The target is a PB1 domain-containing protein from Panagrolaimidae.

Target sequence: MDDSLVPSDAVHIKWHHNGSHWHRFSFPADGLDYTCFVDFLKSVEPDFNGQIYYVDDEGDQIRISSTASIDELIRIAFSMQLKVVYLHSGDESTA

Starting minibinder: MEELLKEAYRILRELYEKTGDERRYRVYRNILEEIEEEGSPNMEAKIRFQIGAMRKVIAKIES

The predicted pose of the binder on its target:
């Protein structure tokens, strides 16, 4: 514990799919692309249709639709020093 | 499952050997250890995800 600080290069995710269940997982900041991320989410929830969003600090829903979107999410998470990033998927907004 | 986890740690060792990056090694190792300790039904998917991430980093180094 004392040899390692809180993992600064990992992003912790809480994912809320269709308003029913929360999933927790972590991913490293430097190894992702969109296809890999979508494939992972589909393996966790087979009815996942690829639509992911988060809510930013202004309250806006921001769609994750490309590797560039993932890179921006990671940049924002580190710049705001977020412990957990909240992702949502499904046809309806939960906000 | 056991073989998938062994593969993940093998790839992690390869990543460290190619990068010399102790911080990155510890980040990936801690994630794998957390997956093992959780024991969730999604363990296989989480391990495959980590393998993909590590392989992508290795591929960037080799290109």
């Amino acid at each position: 514990m004392d040899d390692s600080l809180v993992p600064s290069d990992a992003v912790h995710i809480k994912w809320h799919h269709n308003g029913s269940h929360w999933h927790r997982f972590s991913f490293p900041a430097d190894g992702l692309d969109y296809t890999c991320f979508v494939d992972f989410l589909k393996s966790v929830e087979p009815d996942f249709n690829g639509q992911i969003y988060y809510v930013d600090d202004e309250g806006d829903q921001i769609r994750i639709s490309s590797t560039a979107s993932i890179d921006e999410l990671i940049r924002i998470a580190f710049s705001m020093q977020l412990k957990v990033v909240y992702l949502h998927s499904g046809d309806e907004s939960t906000a | 499952m056991e073989e998938l986890l062994k593969e993940a740690y093998r790839i992690l060792r390869e990543l460290y050997e190619k990068t010399g990056d102790e911080r990155r090694y510890r980040v990936y190792r801690n994630i794998l250890e957390e997956i093992e300790e959780e024991g969730s039904p999604n363990m296989e998917a989480k391990i495959r995800f980590q393998i993909g991430a590590m392989r992508k980093v290795i591929a960037k180094i080799e290109s």

All structures here are computed, and every effect on binding is judged from those models rather than measured.

The first design combines R23I, Y28F and A45E. On the binder's second helix, R23 hydrogen-bonds to target S8 and pairs with D9, while Y28 rests on P28 and hydrogen-bonds to D30. On the third helix, A45 touches target F40. The design scores below the start, with no reliable placement on the target. Lost polar bonds or a charge beside F40 could be responsible.

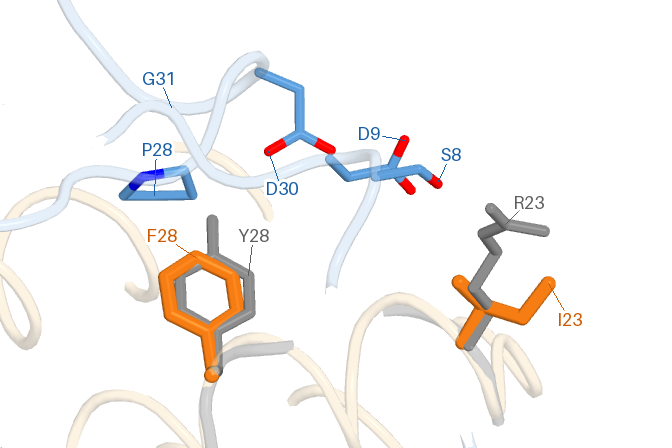
R23I and Y28F laid onto the starting pose near target S8, D9, P28 and D30, with old side chains gray, new ones orange and target residues blue. In every panel, a dashed line is a polar contact in that particular model; the text follows the consensus of the predictions, so the two can differ.

K46Y changes a third-helix lysine that lies against target F25 and F40 and hydrogen-bonds to the target's R24 backbone. It is a poorer predicted binder, and its docking is uncertain. A rigid ring may fit badly where a flexible chain sat.

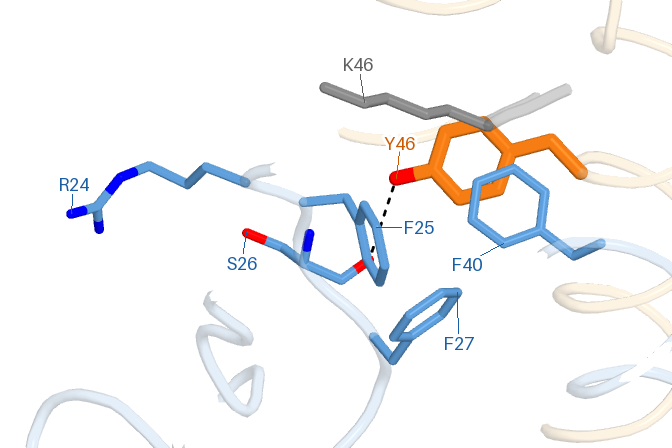
K46Y beside target R24, F25 and F40.

E34Q removes the charge from a second-helix residue that only grazes target S26. This is predicted to diminish binding. No dependable pose emerges, and so slight a contact doesn't explain the loss.

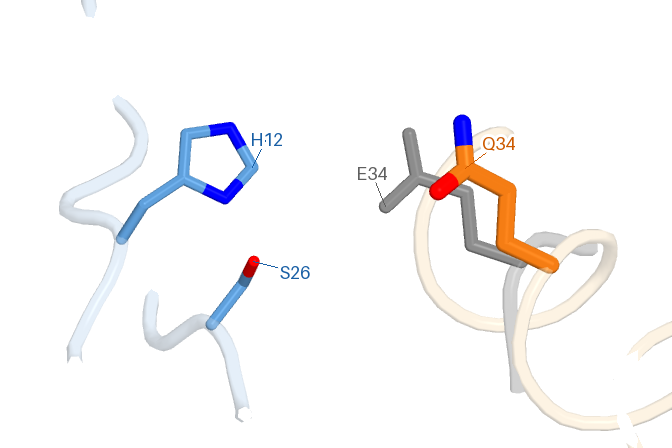
E34Q laid onto the starting pose near target H12 and S26.

R26G, also in the second helix, replaces an arginine with no lasting target contact. It scores below the start and has no convincing pose. Glycine's flexibility may destabilize the helix that carries the neighboring interface residues.

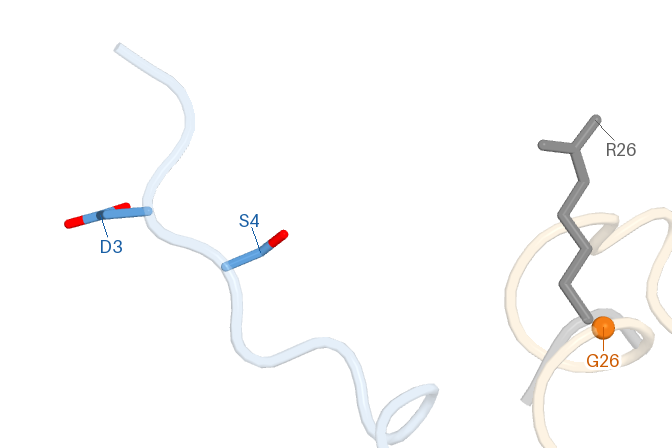
R26G with target D3 and S4.

V57K swaps a valine late in the third helix that leans on target D30. The result is a far better predicted binder and becomes the working design. K57 forms a salt bridge with D30 and hydrogen-bonds to the G31 backbone, although binder Y28 loses its bond to D30. A long, positive side chain plausibly suits this acidic loop better than a short, nonpolar one.

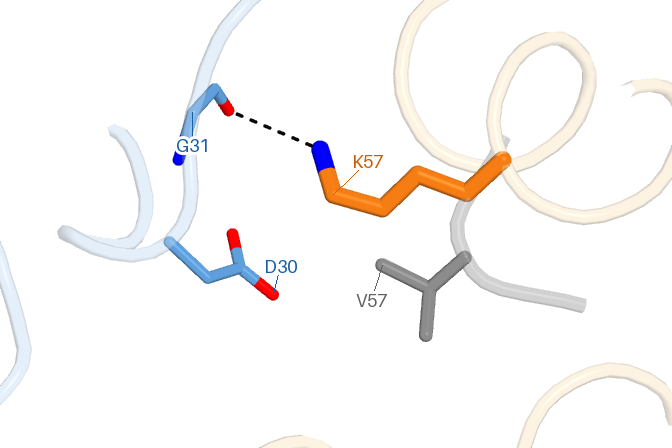
V57K beside target D30 and G31.

N42M, K46E and Q50M come together along the third helix. N42 touches target V44, K46 touches F40 and bonds to the R24 backbone, and Q50 bonds to the S26 backbone. The trio is predicted to boost binding, and all three swaps enter the working design.

M42 now spreads across target H23, F25 and V44, E46 lies against F27 and F40, and M50 meets P28. Binder Y28 also regains its bond to D30. Covering more nonpolar surface seems to outweigh the lost backbone bonds, though no single swap can take the credit.

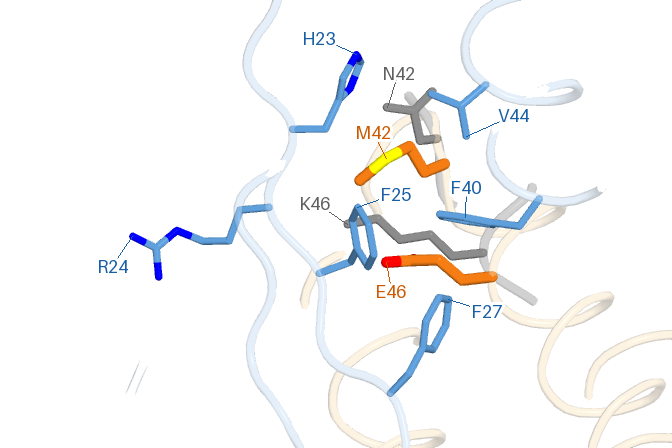
N42M and K46E among target H23, F25, F27, F40 and V44.

G52A adds a methyl group to a third-helix position that just brushes target C36. It scores level with the working design and isn't kept. Alanine generally favors helices, but here it makes only the same marginal contact.

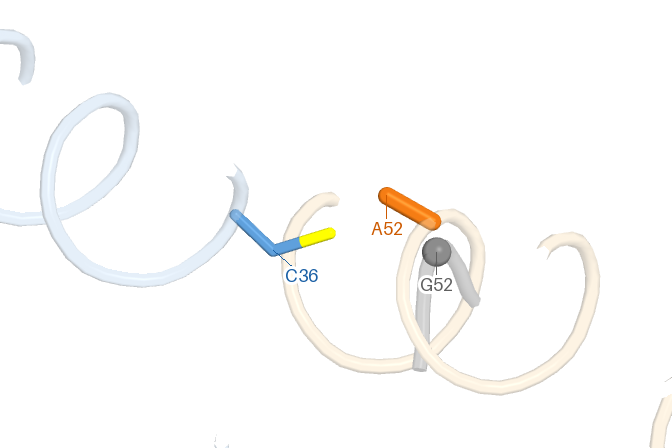
G52A near target C36.

The next design carries V27T, M42H and K57V. Second-helix V27 touches target D9, M42 covers H23, F25 and V44, and K57 lies along D30, bonding to its backbone. It scores far below the working design. T27 gains a bond to the target's S8 backbone and touches S8, D9 and A10, but H42 keeps only V44, and V57 loses its hold on D30. The third-helix losses probably outweigh the new bond.

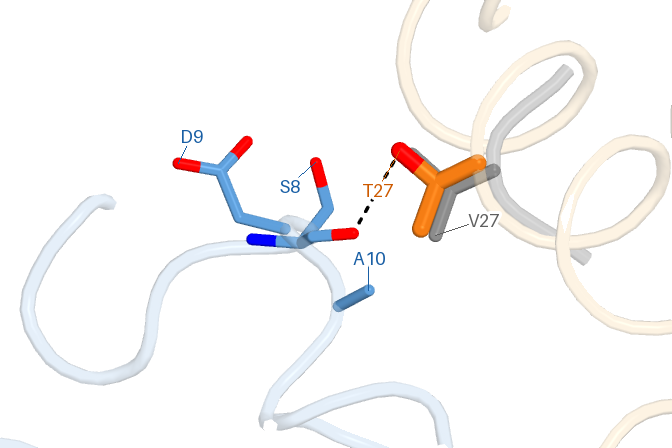
V27T beside target S8, D9 and A10.

K57I puts a branched, nonpolar residue in place of the lysine bonded to the target's D30 backbone. Predicted binding is essentially unchanged, and K57 stays. I57 only skims D30, so the lysine's charge and bond look dispensable in this background. The contacts don't explain why isoleucine does so well where valine seemed limiting.

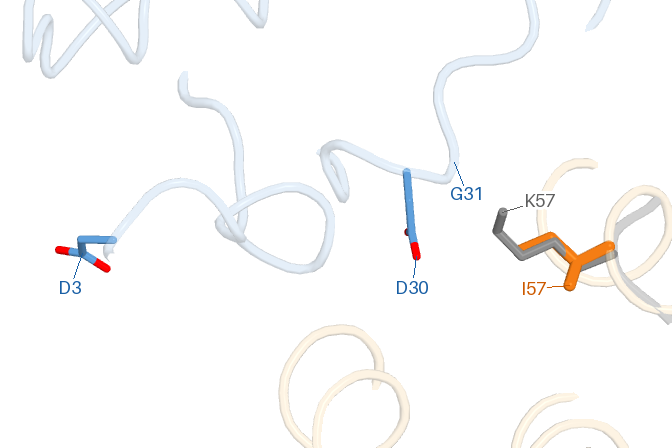
K57I near target D30 and G31.

R24N, V27S and F49Y span both contact helices. Binder R24 forms a salt bridge with target D30, V27 touches D9, and F49 nestles among F27, L32, C36, F37 and F40. This is a much poorer predicted binder, with no trustworthy pose. Losing the bridge or burying a hydroxyl in that hydrophobic pocket could each be costly, but the effects can't be separated.

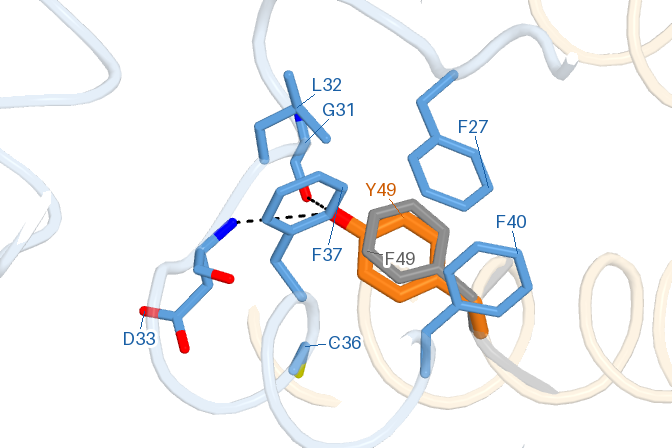
F49Y among target F27, L32, C36, F37 and F40.

A45I, M50Q and K56M all fall in the third helix, where A45 touches target F40, M50 touches P28, and K56 lies along D33 and C36, pairing with D33's charge. Together they are predicted to diminish binding sharply.

I45 reaches target S43 and V44 as well as F40, and Q50 recovers the S26 backbone bond. M56 keeps its neighbors but cannot form the salt bridge, and binder Y28 comes away from D30. The missing charge pair, or extra bulk at 45 shifting the binder, may be to blame.

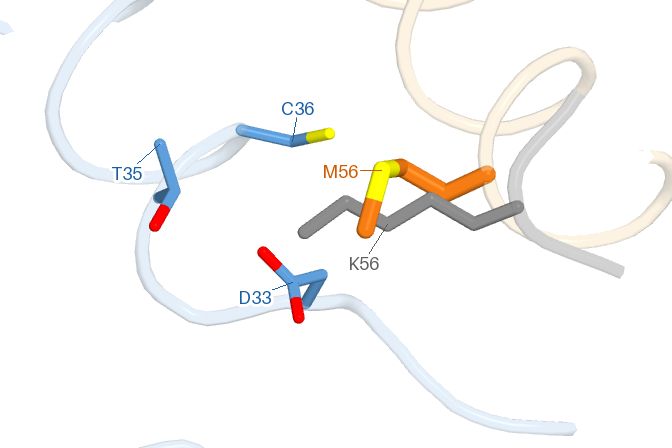
K56M beside target D33 and C36.

E2K and T19S, first-helix positions with no persistent target contact, are tried with G52A, where the glycine brushes target C36. This scores above the working design and replaces it, carrying all three swaps forward. The contacts at these positions are unchanged and offer no explanation. Since G52A was neutral alone, the gain may come from the first helix or from the combination.

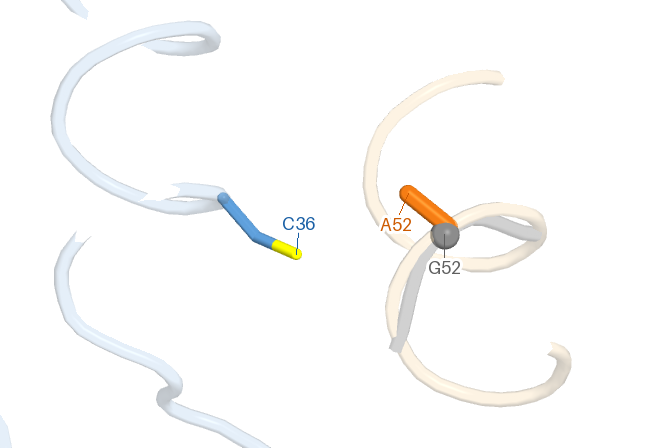
G52A with target C36.

R23W replaces an arginine that by now only grazes target V6. The design scores far below the working design. W23 makes just a glancing contact with target D9, which hardly accounts for the drop. A positive, flexible residue may suit this acidic stretch of the target even without a steady bond.

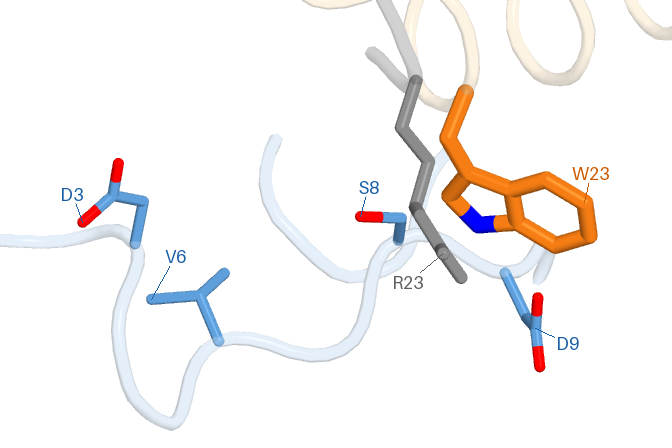
R23W near target D3, V6, S8 and D9.

R24P, F49Y and K57Y alter the arginine paired with target D30, the phenylalanine in the hydrophobic pocket and the lysine bonded to D30's backbone. The combination is a far poorer predicted binder and finds no credible pose. Proline removes the salt bridge and is likely to distort the helix, while the pocket is again offered a hydroxyl. None of the swaps is isolated.

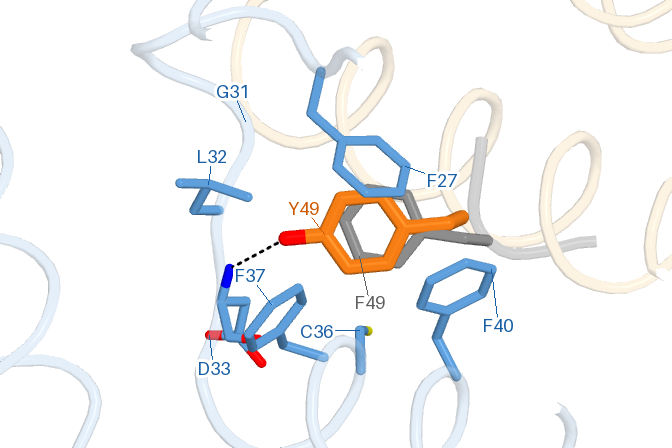
F49Y in the pocket of target F27, L32, C36, F37 and F40.

A45V enlarges the alanine facing target F40. On its own, it is predicted to diminish binding greatly. V45 adds a contact with target S43, but binder M42 loses H23, and E46 shifts from F27 to F25. The helix probably needs to sit close here, and a branched side chain nudges it out of place, which also fits the design containing A45I.

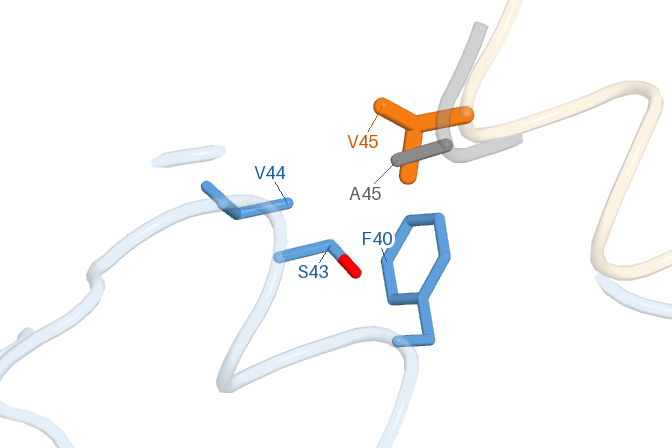
A45V beside target F40, S43 and V44.

M42H and K57V return, this time with S63Q. M42 covers target H23, F25 and V44, K57 bonds to the D30 backbone, and the terminal S63 has no regular contact. The design scores below the working design. H42 keeps F25 and V44 but loses H23, neither V57 nor Q63 engages the target, and binder K56 loses its bridge to D33. A looser hold at both ends of the third helix is a plausible cause.

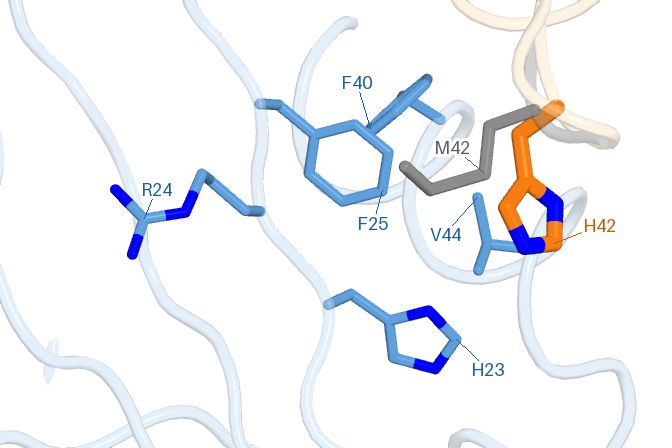
M42H among target H23, F25 and V44.

The best design overall carries E2K, T19S, N42M, K46E, Q50M, G52A and V57K. It scores far above the start, and its interface is confidently predicted.

Final sequence: MKELLKEAYRILRELYEKSGDERRYRVYRNILEEIEEEGSPMMEAEIRFMIAAMRKKIAKIES

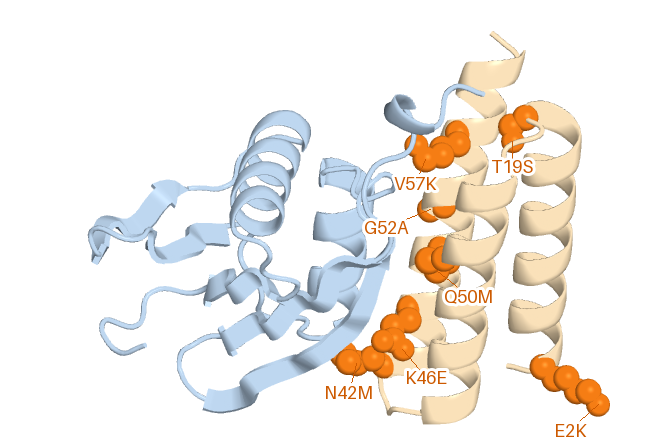
The final complex, with the target pale blue, the binder pale orange and side chains that differ from the start as orange spheres.

The predictions favor a hydrophobic center flanked by charge pairs. Binder F49 fills the pocket of target F27, L32, C36, F37 and F40, with a small alanine at 45 against F40. Flexible methionines suit 42, over target H23, F25 and V44, and 50, on P28. They arrived together with E46, which lies against F27 and F40. From the second helix, I31 covers target A10, F27 and P28, and V27 touches D9.

At the target's acidic loop, the models favor binder R24 and Y28 engaging D30, and K56 pairing with D33. Lysine at 57 is much better than the original valine, although isoleucine later matches it. R23 and E34 are worth keeping despite their slight contacts.

The clearest things to avoid, each predicted to hurt alone, are valine at 45, tryptophan at 23, tyrosine at 46, glycine at 26 and glutamine at 34. Tyrosine at 49, histidine at 42 and the loss of R24 or K56 also look unfavorable, but those were only tested alongside other swaps.